Side-chain replacements in an antibody against an archaeal protein

The target is a molybdopterin dinucleotide-binding domain-containing protein from Candidatus Thorarchaeota, possibly a single domain of it.

Target sequence: MALGDFLFPHVELKLVIAHSFEADVESARNILSNEFLTSAARVRLNKVDLQRLGLKDGGHASIKSKAGHIVLAAYSDEKVTEGLAVIPYGPWALALVSIPVDDSPPQFHGVSLTVTRTEDEVTPLESLLESS

Starting antibody Fv, heavy (HC) and light (LC) chains, each numbered sequentially: VH: QVQLVQSGAEVKKPGSSVKVSCKASGGSFTSTNYAISWVRQAPGQGLEWMGGINPRLGITNYAQKFQGRVTITADESTSTAYMELSSLRSEDTAVYYCARQEDFFSPPVWGQGTTVTVSS VL: DIQMTQSPSSVSTSVGDRVTITCRASQDVLFYLAWYQQKPGKAPKLLIYDADKLESGVPSRFSGSGSGTDFTLTISTLQPEDFATYYCQQYKSTPYTFGGGTKVDIK

The two are predicted to dock like this:
Amino acid sequence: MALGDFLFPHVELKLVIAHSFEADVESARNILSNEFLTSAARVRLNKVDLQRLGLKDGGHASIKSKAGHIVLAAYSDEKVTEGLAVIPYGPWALALVSIPVDDSPPQFHGVSLTVTRTEDEVTPLESLLESS
Amino acid sequence: QVQLVQSGAEVKKPGSSVKVSCKASGGSFTSTNYAISWVRQAPGQGLEWMGGINPRLGITNYAQKFQGRVTITADESTSTAYMELSSLRSEDTAVYYCARQEDFFSPPVWGQGTTVTVSS
Amino acid sequence: DIQMTQSPSSVSTSVGDRVTITCRASQDVLFYLAWYQQKPGKAPKLLIYDADKLESGVPSRFSGSGSGTDFTLTISTLQPEDFATYYCQQYKSTPYTFGGGTKVDIK
Repeated sequence: MALGDFLFPHVELKLVIAHSFEADVESARNILSNEFLTSAARVRLNKVDLQRLGLKDGGHASIKSKAGHIVLAAYSDEKVTEGLAVIPYGPWALALVSIPVDDSPPQFHGVSLTVTRTEDEVTPLESLLESS
Repeated sequence: QVQLVQSGAEVKKPGSSVKVSCKASGGSFTSTNYAISWVRQAPGQGLEWMGGINPRLGITNYAQKFQGRVTITADESTSTAYMELSSLRSEDTAVYYCARQEDFFSPPVWGQGTTVTVSS
Repeated sequence: DIQMTQSPSSVSTSVGDRVTITCRASQDVLFYLAWYQQKPGKAPKLLIYDADKLESGVPSRFSGSGSGTDFTLTISTLQPEDFATYYCQQYKSTPYTFGGGTKVDIK
């Protein structure tokens, strides 16, 4: 019997949006390619955080911020500091970010995230474009 | 839309036990990671969370006040959760609600409540 | 346990008035805070979730604000059907505690 504060295993992470994956993926210039879509719909986590979710590489993570809620495939990355979630710049990452009404730049980093495991499918691109 | 239907009102004597059921029906049950909470409200009083269960993960959590007297279980084959409260006292007279949360991020759906009256 | 302190405990007011109810959490609950309305003999009805999101079918005179530890429910123009008791609840971590309630009586 688990004793604890939670009925749902989860982690609290901070968002980091990365642009650097584009250097490794020349097909990223074709934003409709399966290779771009697959690589952009990922979150990289420290191994410890992935393990706390009970996930292996490629497992699905449900990710919520104040601004939005998406599902991504999660992968471990030793270069990611514990407590961070690194998502490529793109429609998925932007779904988690609030757009200020006063024309201030959006806050892309440090957004608080709650992350749980899920068996739901990765959020389709078309649903992100239609929900705006 | 999921609906929660609870068992009917109960009148009990002090020292006995009560077991309230909460059956989910309607809607689509696609989530495999849900939780059922039990909340009670004594006459003229506020809402009090008693405990909850995540059946898929085998997690049960009880508020300390009820630890040792409450048992929460679920039968996934019938989509029914149960709350059993033992060693009843007159202070346990209350309306008992179940609330189902489809995942951590979803707001709960509430049952209609079950009145339990404990009198000698 | 996260304690939820709700104020005021009651308010007597007139139709058309603005009503403000506050809720303070003893620990950071981020945005995982709900507001419920309850009328006698009925189950709680969800009004606001995630601190400031209006549940479907709830009139726009209800609004929520806040994050972290300090939250507010506002009824901009009180209607006769708004006579009820209001509760905040945090759902960041178990036990999913409630505020003590605010009874809104129409004068």

All structures and binding effects described here are predicted, and none is measured.

Q: What does HC G52→K + LC D52→T do, in CDR-H2 and CDR-L2?

A: Predicted affinity is much lower, so the starting design stays. HC G52 lies just beside target L7, and LC D52 forms a salt bridge with target K66. The variant cannot be placed reliably on the target. A long lysine may not fit where glycine sat, and threonine cannot supply the charge, but either replacement could be responsible.

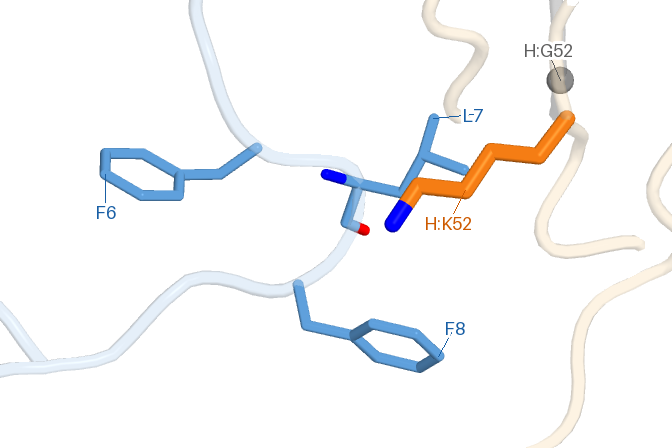
HC G52→K near target F6, L7 and F8, overlaid on the earlier pose, with the old side chain gray, the new one orange and target residues blue. Throughout, dashed lines are the polar contacts of just the one model drawn; the text follows the consensus of the predictions, so the two can differ.

Q: How does HC F104→Y + LC L30→V fare, in CDR-H3 and CDR-L1?

A: The pair is predicted to be neutral and is not kept. HC F104 rests against target F8, H10, T114 and T116, and tyrosine, with the same ring, keeps all but T116. LC L30 only grazes target E12 and T114, so the shorter valine probably gives up little by losing touch.

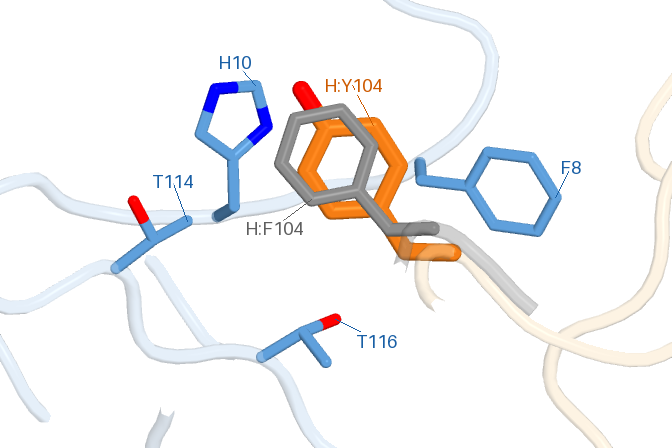
HC F104→Y with target F8, H10, T114 and T116.

Q: What about HC F104→I + HC F105→D in CDR-H3, together with LC Y96→F in CDR-L3?

A: The calculation disfavors this variant, and it is dropped. The antibody shifts, and HC I104 leaves target F8 and H10 for D5. HC F105 had covered target S62, K64, H69 and T114; aspartate gains a salt bridge to K64 but loses S62 and T114. LC F96 meets target F6, whereas tyrosine skimmed L7 and F8. The new charge pair may be poor compensation for two aromatic rings.

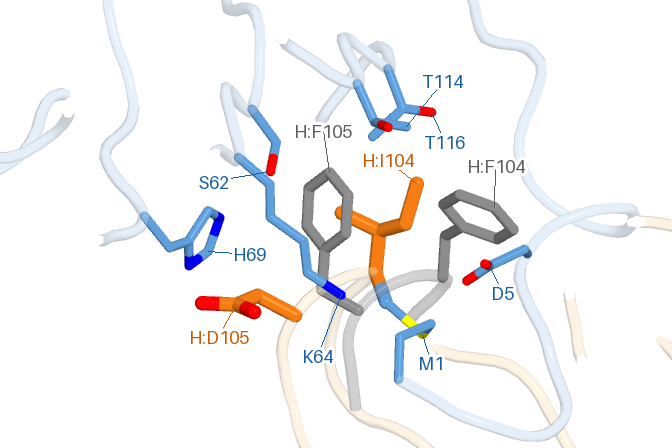
HC F104→I + HC F105→D with target D5, S62, K64, H69, T114 and T116.

Q: What comes of HC T32→S + LC Y32→F + LC S93→R, in CDR-H1, CDR-L1 and CDR-L3?

A: The combination is predicted to be beneficial and becomes the best design so far. HC S32 hydrogen-bonds to target E119, which threonine hardly reached. LC F32 still leans on target T114, though the tyrosine's hydrogen bond is gone, suggesting that the ring matters more than the hydroxyl. LC R93 keeps the serine's contact with target F6. No replacement can be credited alone.

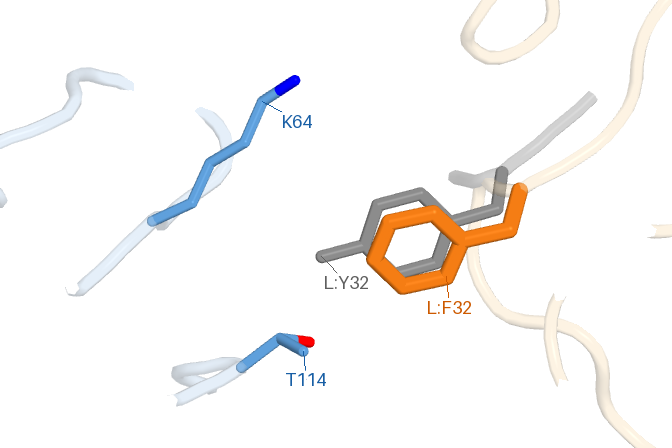
LC Y32→F with target K64 and T114.

Q: Next is HC N54→F + HC F104→L, in CDR-H2 and CDR-H3. What happens?

A: Predicted affinity is lower, and neither is retained. HC N54 hydrogen-bonds to the backbone of target L7. Phenylalanine cannot, and instead lies against L7, F8 and P9. The antibody moves: HC L104 loses target T114 and reaches M1 and D5, while HC I59 lets go of target L7 and P9. The asparagine's bond may help hold this loop in register.

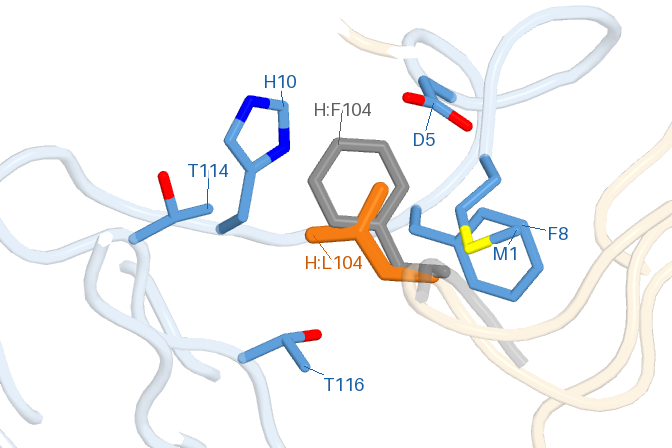
HC F104→L with target M1, D5, F8, H10, T114 and T116.

Q: In the same two loops, what does HC N54→D + HC D103→T do?

A: It is predicted to be strongly deleterious and is discarded. No dependable complex emerges. Removing HC D103 should ease repulsion from nearby target D120, which casts suspicion on position 54. Aspartate has asparagine's shape but lacks its hydrogen-bond donor, which the backbone of target L7 may need.

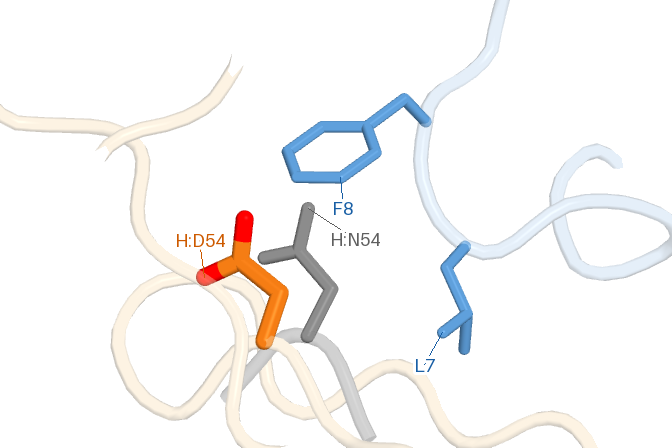
HC N54→D near target L7 and F8, overlaid on the earlier pose.

Q: How about HC N33→A + HC N61→H, in CDR-H1 and CDR-H2?

A: Predicted affinity is about the same, so nothing is carried forward. Alanine gives up HC N33's hydrogen bond to the backbone of target R117 and most of its contact with F8. HC H61 extends the asparagine's backbone bonding from target G4 to D5 and F6 as well. Gain and loss may cancel.

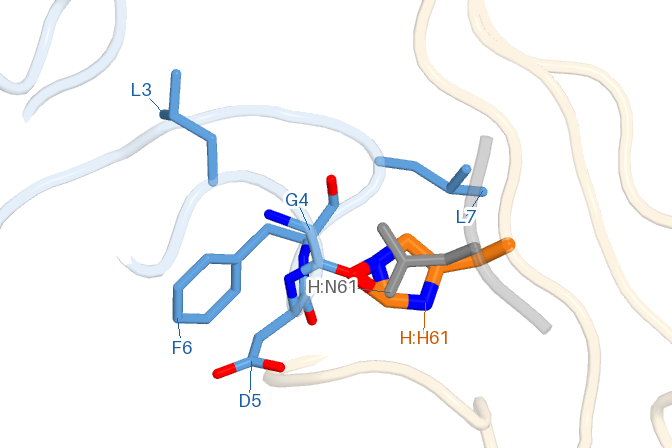
HC N61→H with target L3, G4, D5, F6 and L7.

Q: What follows from HC F104→L + HC F105→P + LC Y96→A, in CDR-H3 and CDR-L3?

A: The calculation strongly disfavors it, and the best design so far stands. In a shifted pose, HC L104 abandons target F8 and H10 for S62, K64 and H69, the patch that HC F105 had covered. Proline reaches only K64 and T114, and LC A96 loses the tyrosine's contact with target L7. Removing three rings probably leaves too little bulk to fill the interface.

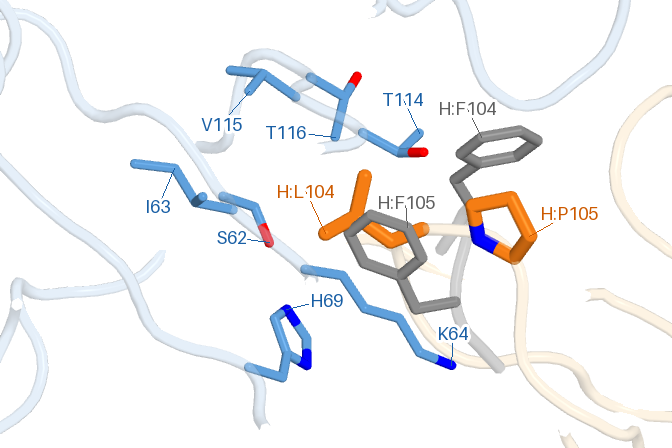
HC F104→L + HC F105→P with target S62, K64, H69, T114 and T116.

Q: And HC N54→L + LC F32→N, in CDR-H2 and CDR-L1?

A: Predicted affinity falls sharply, and the variant is set aside. Its position on the target is uncertain. Leucine is close to asparagine in size but cannot hydrogen-bond to target L7, while LC N32 removes the ring resting on target T114. Either loss could matter.

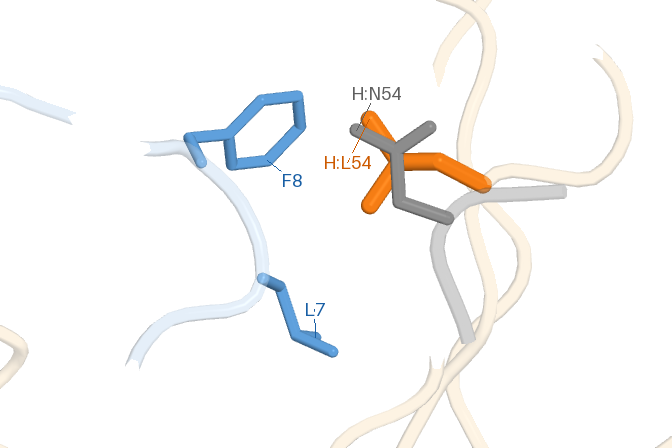
HC N54→L near target L7 and F8, overlaid on the earlier pose.

Q: What is the effect of HC P108→F + LC Y91→W, in CDR-H3 and CDR-L3?

A: The pair is favored by the calculation and is now the best design so far. Neither position touches the target consistently, before or after. Elsewhere, HC I59 loses target P9, and LC D52 loses its salt bridge to target K66. The contacts do not explain the gain, though the larger rings might brace the binding loops from within.

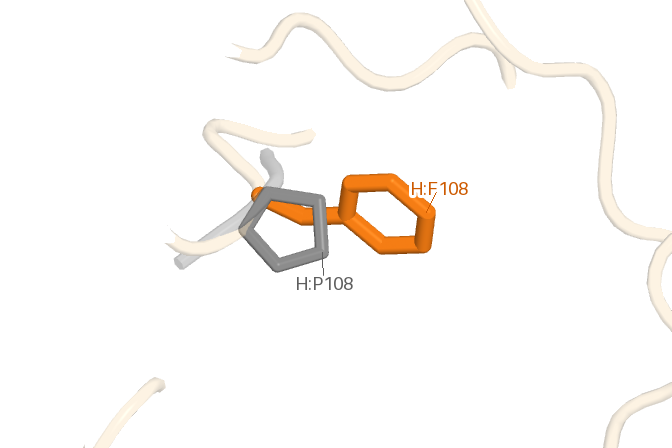
HC P108→F, with no target residue close enough to be drawn.

Q: What does HC N33→H + LC F31→I + LC Y96→W do, in CDR-H1, CDR-L1 and CDR-L3?

A: The set is predicted to be deleterious and is not adopted. HC H33 adds hydrogen bonds to target R117 and E119, and LC W96 touches target F8 as well as L7. However, LC I31 loses the phenylalanine's contact with target K66, and both LC R93 and LC T94 lose their grip on target D5, a salt bridge and a backbone hydrogen bond respectively. These losses may outweigh the additions.

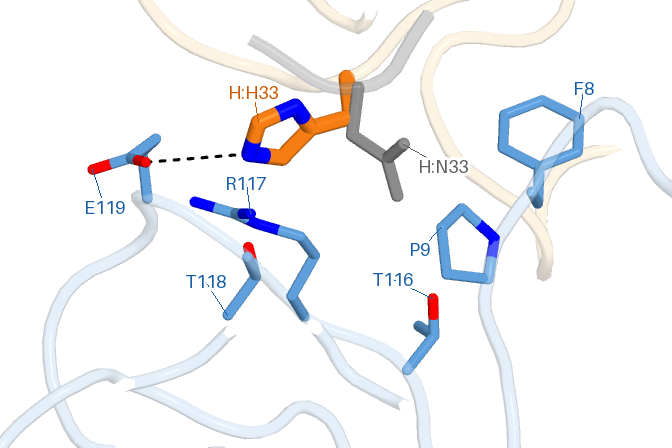
HC N33→H with target F8, P9, T116, R117 and E119.

Q: How do the conservative replacements HC D103→E + LC F31→L fare, in CDR-H3 and CDR-L1?

A: Predicted affinity is lower, so both are left behind. Glutamate keeps a negative charge near target D120. LC L31 touches target K64 and G68 in addition to K66, but HC N61 loses its bond to the backbone of target G4. The contacts offer no clear cause.

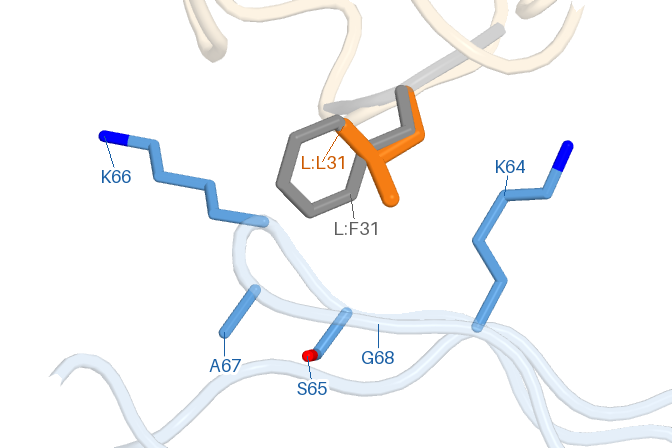
LC F31→L with target K64, K66 and G68, the old binder overlaid on the new pose.

Q: What about HC I53→M + HC F105→H + LC F32→A, in CDR-H2, CDR-H3 and CDR-L1?

A: This variant is predicted to be strongly deleterious and goes no further. HC M53, like isoleucine, only brushes target L7. HC H105 hydrogen-bonds to target S62 but loses T116, as does its neighbor HC F104. LC A32 is too short to reach target T114. Thinner nonpolar cover over these threonines is a plausible cause.

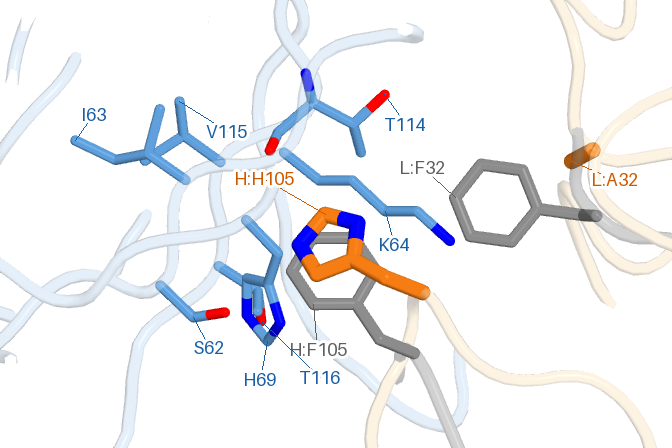
HC F105→H + LC F32→A with target S62, K64, H69, T114 and T116.

Q: What results from HC F104→V + LC F31→Y, in CDR-H3 and CDR-L1?

A: The calculation disfavors the pair, leaving the best design so far unchanged. HC V104 keeps target F8, H10 and T116 but loses T114. LC Y31 adds a hydrogen bond to the backbone of target K64, and the LC D52 salt bridge to target K66 returns. Valine may be too small, though the tyrosine could share the blame.

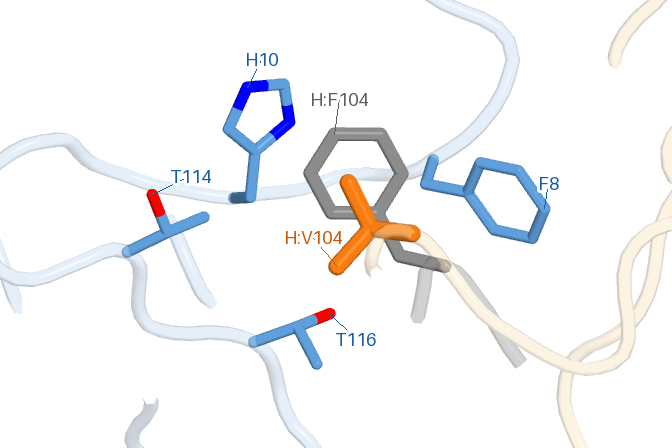
HC F104→V with target F8, H10, T114 and T116.

Q: What does HC F29→S + HC F104→L do, in CDR-H1 and CDR-H3?

A: It is predicted to be neutral and is not taken up. HC position 29 stays clear of the target. HC L104 keeps target F8, H10 and T116 while losing T114, and LC K92 loses a salt bridge to target E12. Leucine thus seems tolerable at 104, which points to its partner replacements in the earlier variants that contained it.

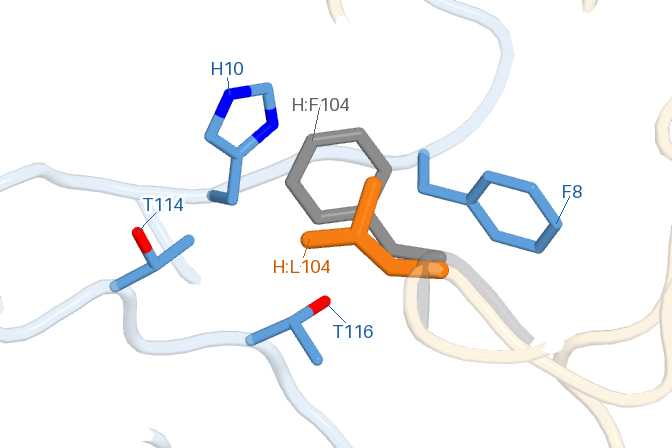
HC F104→L with target F8, H10, T114 and T116.

The best design overall carries HC T32→S + HC P108→F + LC Y32→F + LC Y91→W + LC S93→R. Its predicted affinity is much higher than at the start, and its interface is modelled with confidence.

Final sequences: VH: QVQLVQSGAEVKKPGSSVKVSCKASGGSFTSSNYAISWVRQAPGQGLEWMGGINPRLGITNYAQKFQGRVTITADESTSTAYMELSSLRSEDTAVYYCARQEDFFSPFVWGQGTTVTVSS VL: DIQMTQSPSSVSTSVGDRVTITCRASQDVLFFLAWYQQKPGKAPKLLIYDADKLESGVPSRFSGSGSGTDFTLTISTLQPEDFATYYCQQWKRTPYTFGGGTKVDIK

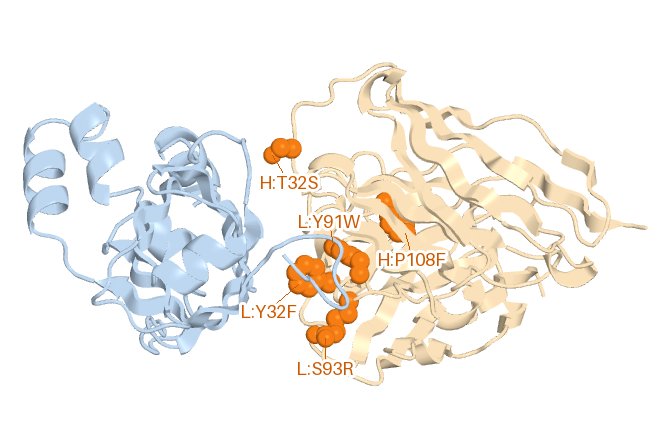
The final complex, with the target pale blue, the binder pale orange and side chains that differ from the start as orange spheres.

The predictions favor large, mostly nonpolar side chains over the target's strands: HC F105 across S62, K64, H69, T114 and T116, and LC F32 on T114. HC position 104, over target F8 and H10, accepts phenylalanine, tyrosine or leucine. Phenylalanine also fares best at LC position 31, beside target K66.

Along the target's G4 to P9 loop, they favor backbone hydrogen bonds from HC N54, LC T94 and asparagine or histidine at HC position 61, with HC A35, L57 and I59 and LC Y96 covering its hydrophobic side chains. Polar partners complete the interface: HC S32 with target E119, and LC D50, K92 and R93 with target K64, E12 and D5. HC F108 and LC W91 are favored as a pair without touching the target.

Since every variant combines replacements, the cautions are inferences. The predictions argue against replacing HC N54 or HC F105, shrinking LC F32, putting lysine at HC G52, or using valine or isoleucine at HC position 104. Extra hydrogen bonds or salt bridges do not by themselves raise predicted affinity when aromatic contact is given up.